The target is a trypsin-like peptidase domain-containing protein from Gammaproteobacteria, possibly just one domain of it: IGRAAPAVVNVYNRGLNTNSHNQLEIRTLGSGVIMDQRGYIITNKHVINDADQIIVALQDGRVFEALLVGSDSLTDLAVLKINATGGLPTSPIN

The starting binder is a nanobody (VHH): QVQLVESGGGLVQAGGSLRLSCAASGSTHPFFLMGWYRQAPGKQRELVAAILLSGKIKYADSVKGRFTLSRDNAKNTVYLQMNSLKPEDTAVYYCNVDDGRNYWGQGTQVTVSS

Numbering runs sequentially along each chain and follows no antibody scheme. Every structure and every verdict on binding here is computed, not measured.

The site spans strands and loops of the target. Binder Phe32 lies against target Ile55, Val63, Phe64 and Glu65, while binder leucines cover target Leu16 and Leu24. Salt bridges join binder Lys56 to target Asp52 and binder Asp98 to target Arg14. Each candidate is made from, and compared with, the best design so far, called the template.

Problem: What happens on changing Lys58 to Trp in CDR2?

Solution: The calculation disfavors it. Lysine rests against target Leu16, whereas the tryptophan candidate has no reliable placement, so its contacts cannot explain the loss.

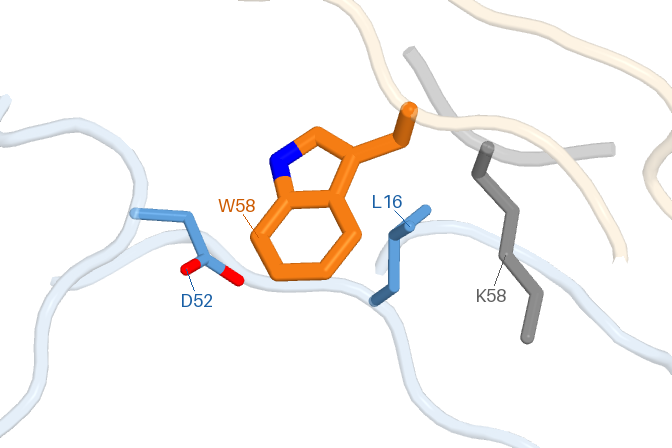
Lys58 to Trp, with the old side chain gray, the new one orange, and target Leu16 and Asp52 blue. Only one of the repeated predictions is pictured each time, with dashes for its possible hydrogen bonds; the description keeps to bonds found in a majority of the models.

Problem: How does Phe32 to Thr in CDR1 fare?

Solution: It is about level by the score and is not kept. Threonine retains the backbone hydrogen bond to target Gln53 but gives up the ring's packing. Binder His29 gains contact with target Arg62, which may compensate.

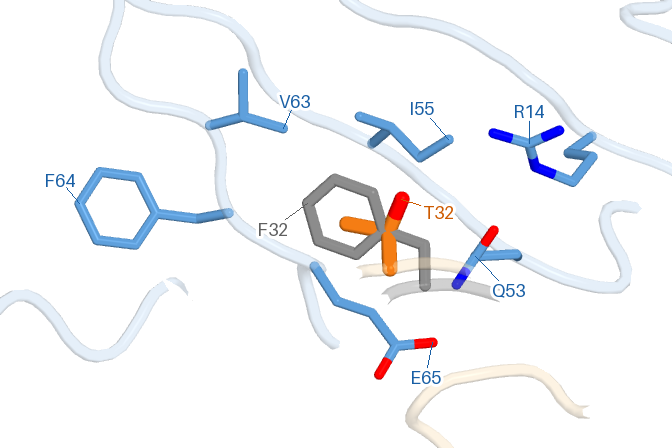
Phe32 to Thr beside target Gln53, Ile55, Val63, Phe64 and Glu65.

Problem: What does Leu52 to Ala in CDR2 do?

Solution: It is predicted to destabilize the complex. Leucine fits against target Leu16, Asp52 and Gln53. Alanine's methyl group probably cannot fill that space, and no dependable pose emerges.

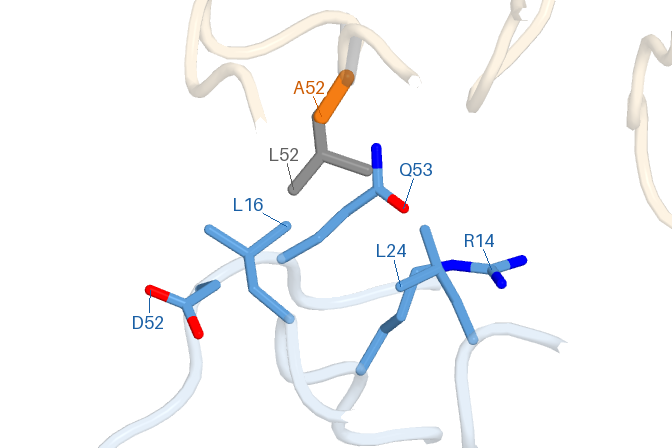
Leu52 to Ala, overlaid on the template's pose, near target Leu16, Asp52 and Gln53.

Problem: What if Leu33 to Ile in CDR1 accompanies Leu53 to Arg and Lys58 to Tyr in CDR2?

Solution: This candidate is less likely to bind, by the model. In the template, Leu33 meets target Arg14 and Leu24, Leu53 meets target Glu65, and Lys58 meets target Leu16. The new arrangement is uncertain, and no single replacement can be blamed.

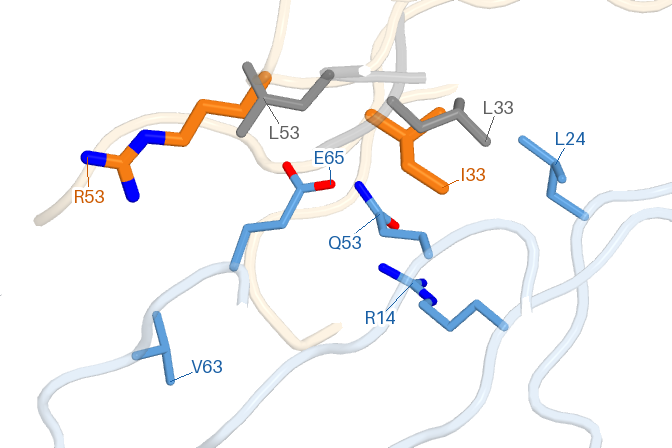
Leu33 to Ile and Leu53 to Arg with target Arg14, Leu24 and Glu65.

Problem: How does Lys58 to Ile compare?

Solution: It is inferior by the score. A hydrophobic side chain might seem suited to target Leu16, which lysine touches, yet the model finds no convincing fit. Hydrophobicity alone appears insufficient here.

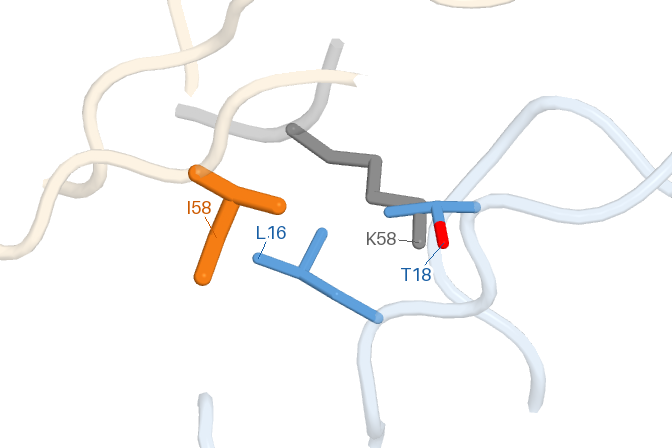
Lys58 to Ile beside target Leu16 and Thr18.

Problem: What comes of Phe32 to Tyr together with Ala50 to Phe and Ser54 to Lys in CDR2?

Solution: The trio is disfavored by the calculation. Phe32 packs broadly in the template, while Ala50 and Ser54 just graze target Leu24 and Asp52, respectively. All three side chains grow, so crowding could explain the unsettled pose, but their effects cannot be separated.

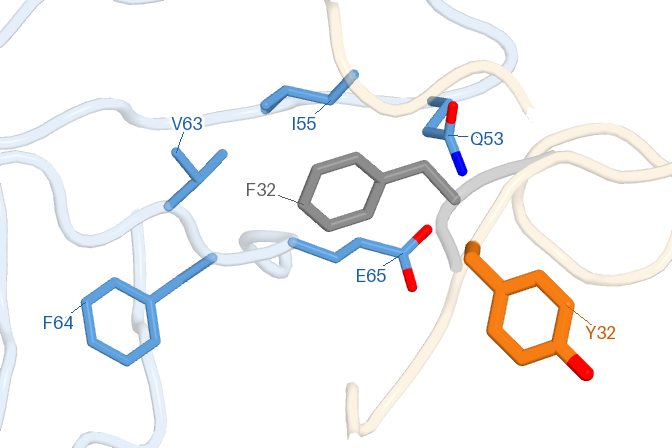
Phe32 to Tyr, overlaid on the template's pose, near target Ile55, Val63 and Glu65.

Problem: Does Leu53 to Ile make a difference?

Solution: The prediction is essentially unchanged, and the starting design remains the template. Both isomers lean on target Glu65, suggesting that where the side chain branches matters little.

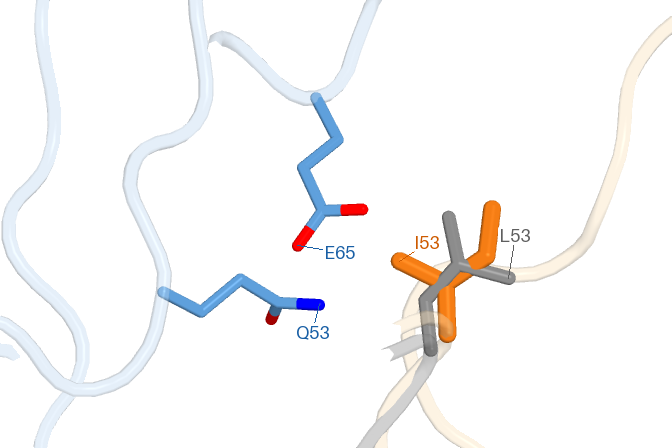
Leu53 to Ile with target Gln53 and Glu65.

Problem: What is the effect of Ile57 to Met in CDR2?

Solution: The calculation favors it, and this candidate becomes the template. Isoleucine has no consistent target contact, whereas methionine brushes target Leu16. Binder framework residue Tyr37 also gains a hydrogen bond to the backbone of target Leu24, so the benefit may come indirectly, from how the nanobody sits.

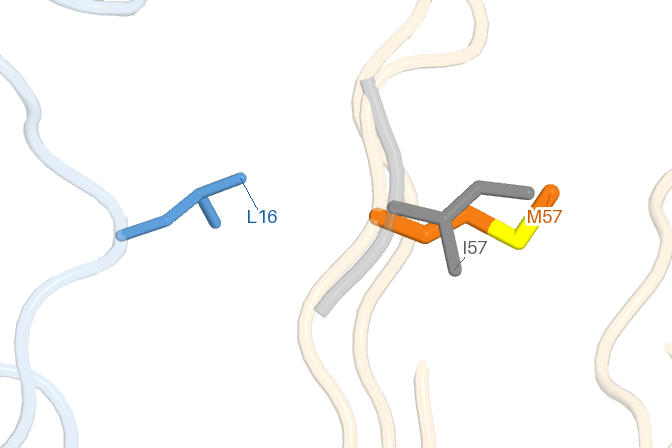
Ile57 to Met beside target Leu16.

Problem: How does Asp98 to Met in CDR3 fare?

Solution: It is predicted to destabilize the complex greatly. Aspartate pairs with target Arg14, a salt bridge that neutral methionine cannot form. That loss plausibly explains why the nanobody no longer docks reliably.

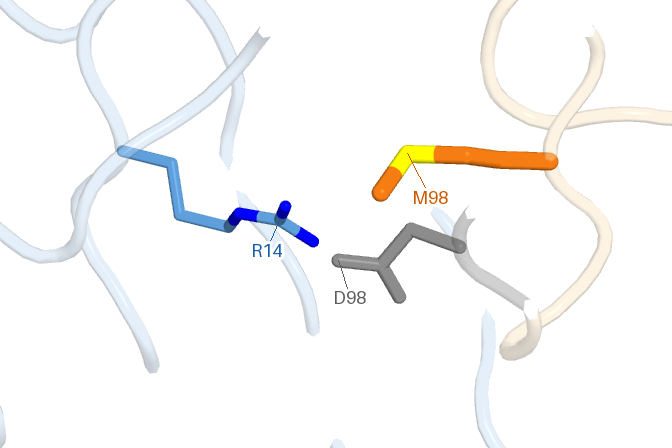
Asp98 to Met beside target Arg14.

Problem: What follows from Lys56 to Arg in CDR2?

Solution: Binding becomes far less likely, by the model. Lysine lies along target Leu16 and Asp52 and forms a salt bridge with the latter. Arginine preserves the charge but yields no trustworthy pose, perhaps because its broad guanidinium group fits poorly.

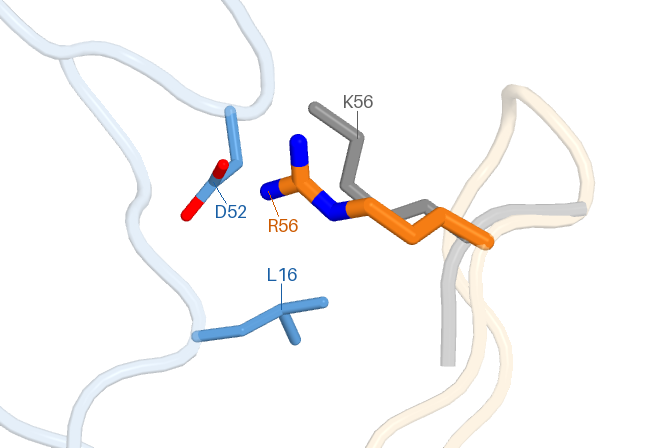
Lys56 to Arg, overlaid on the template's pose, with target Leu16 and Asp52.

Problem: What does Phe32 to Leu do?

Solution: It is predicted to stabilize the complex and joins Met57 in the template. Leucine keeps the backbone hydrogen bond to target Gln53 and the packing against target Ile55 and Glu65, but not against Val63 and Phe64. A smaller hydrophobic group may sit more comfortably, though the contacts alone do not explain the gain.

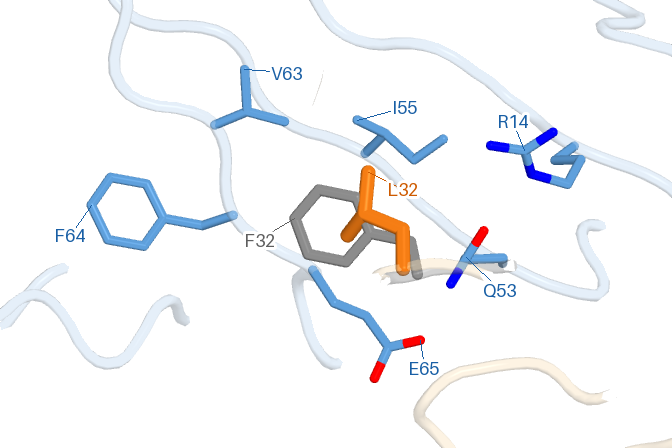
Phe32 to Leu among target Gln53, Ile55, Val63, Phe64 and Glu65.

Problem: How does Ser54 to Glu compare?

Solution: It is far inferior by the score. In this template, serine lightly touches target Glu65. Glutamate would bring two negative charges close together, a possible reason that no clear binding mode survives.

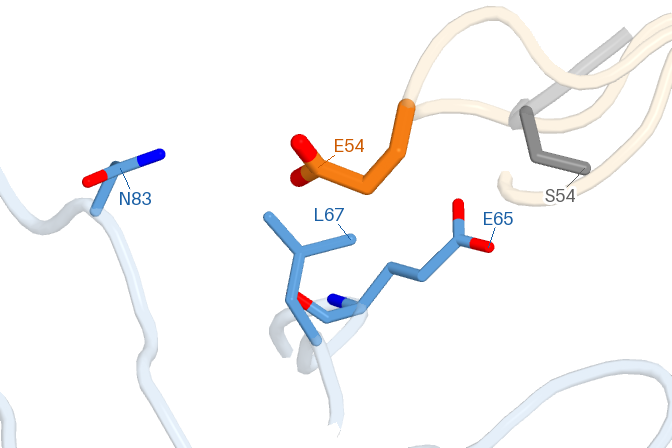
Ser54 to Glu near target Glu65, Leu67 and Asn83.

Problem: What does Lys58 to Trp do with Met57 and Leu32 in place?

Solution: The calculation strongly disfavors it. Lysine still contacts target Leu16, and the tryptophan candidate again cannot be placed with confidence. The two retained replacements are evidently not enough to accommodate it.

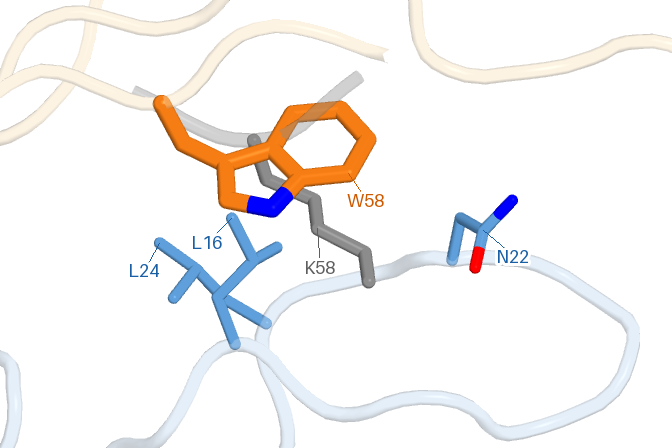
Lys58 to Trp with target Leu16, Asn22 and Leu24.

Problem: What if Leu53 to Arg and Lys58 to Tyr come with Gly100 to Val in CDR3?

Solution: The model rates this candidate much less likely to bind. The original residues contact target Glu65, Leu16 and, faintly, Val63, respectively, while the new contacts are unresolved. Arg53 and Tyr58 now appear in two disfavored combinations, but neither is tested alone.

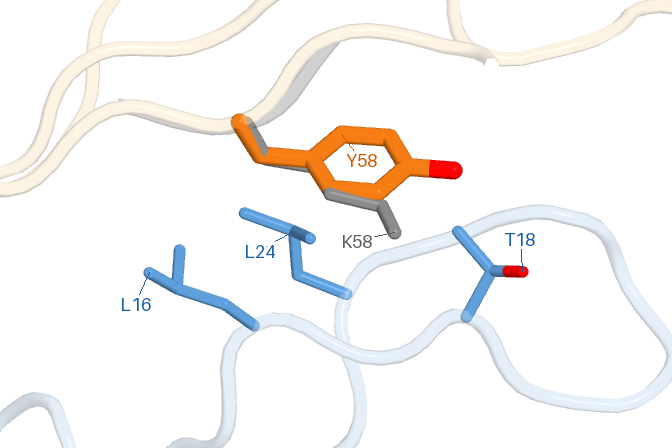
Lys58 to Tyr, overlaid on the template's pose, near target Leu16, Thr18 and Leu24.

Problem: What is the effect of Leu33 to Gln?

Solution: A large destabilization is predicted. Leucine nestles against target Arg14 and Leu24, while glutamine leaves the pose in doubt. Its polar amide may be costly to bury where a hydrocarbon fits.

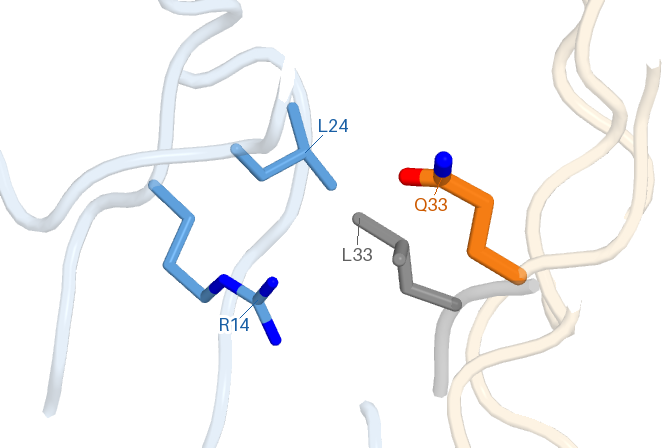
Leu33 to Gln beside target Arg14 and Leu24.

Problem: What comes of combining His29 to Asn in CDR1, Lys58 to Trp and Asp98 to Glu?

Solution: The combination is superior by the score, and all three enter the template. Trp58 reaches beyond target Leu16 to cover Thr18 and Leu24 too, while binder Leu47 loses its contact with target Thr18. Glu98 maintains the salt bridge to target Arg14. Asn29 makes no lasting contact, where histidine skims target Gly61, Arg62 and Val63. Since Trp58 alone is disfavored twice, one or both companions may let its ring settle, but no single replacement earns the credit.

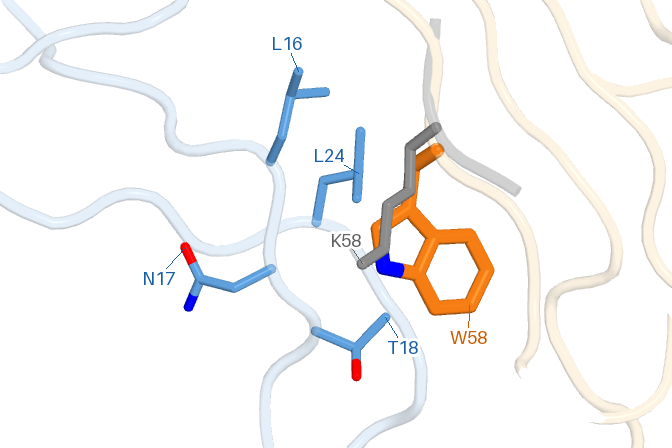
Lys58 to Trp among target Leu16, Asn17, Thr18 and Leu24.

Problem: How does Leu32 to Glu fare?

Solution: It is heavily disfavored by the calculation, so leucine stays. Glutamate would put a negative charge where leucine meets hydrophobic Ile55 and acidic Glu65 on the target. That mismatch probably accounts for the lack of a credible pose.

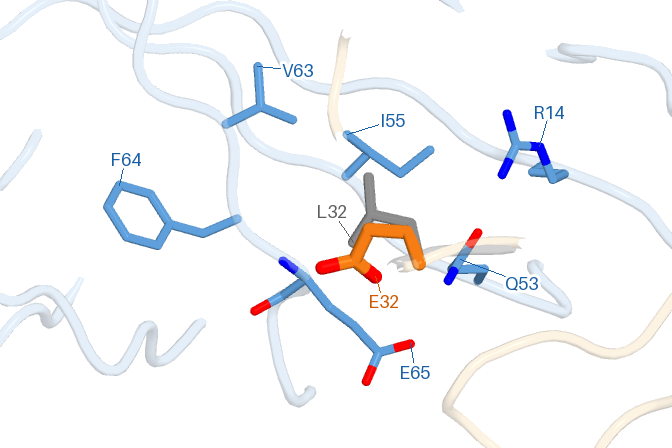
Leu32 to Glu, overlaid on the template's pose, near target Gln53, Ile55 and Glu65.

The best design overall carries Asn29, Leu32, Met57, Trp58 and Glu98: QVQLVESGGGLVQAGGSLRLSCAASGSTNPFLLMGWYRQAPGKQRELVAAILLSGKMWYADSVKGRFTLSRDNAKNTVYLQMNSLKPEDTAVYYCNVEDGRNYWGQGTQVTVSS

By the model, it is far more likely to bind than the starting nanobody, and its interface is predicted with confidence.

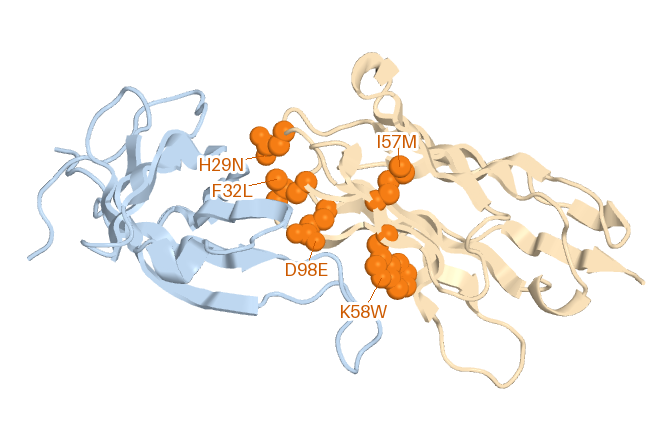
The whole final complex, with the target pale blue, the binder pale orange, and side chains that differ from the start as orange spheres.

For this target, the predictions favor hydrophobic packing supported by two salt bridges. Binder position 98 calls for an acid facing target Arg14, and position 56 for lysine, rather than arginine, facing target Asp52. Leucine is the preferred residue tried at binder position 32, against target Ile55 and Glu65, at 33, against target Arg14, and at 52, against target Leu16, Asp52 and Gln53. Position 53 accepts leucine or isoleucine, and 57 prefers methionine to isoleucine.

Along the target's loop, binder Leu47 covers target Leu24, and binder Tyr37 and Arg45 hydrogen-bond to target Asn22. Binder Trp58 spreads over target Leu16, Thr18 and Leu24, but is favored only in the candidate that also carries Asn29 and Glu98. The predictions advise against introducing tryptophan or isoleucine alone at binder position 58, shrinking 52, making 33 polar, neutralizing 98, or placing an acid at 32 or 54, near target Glu65.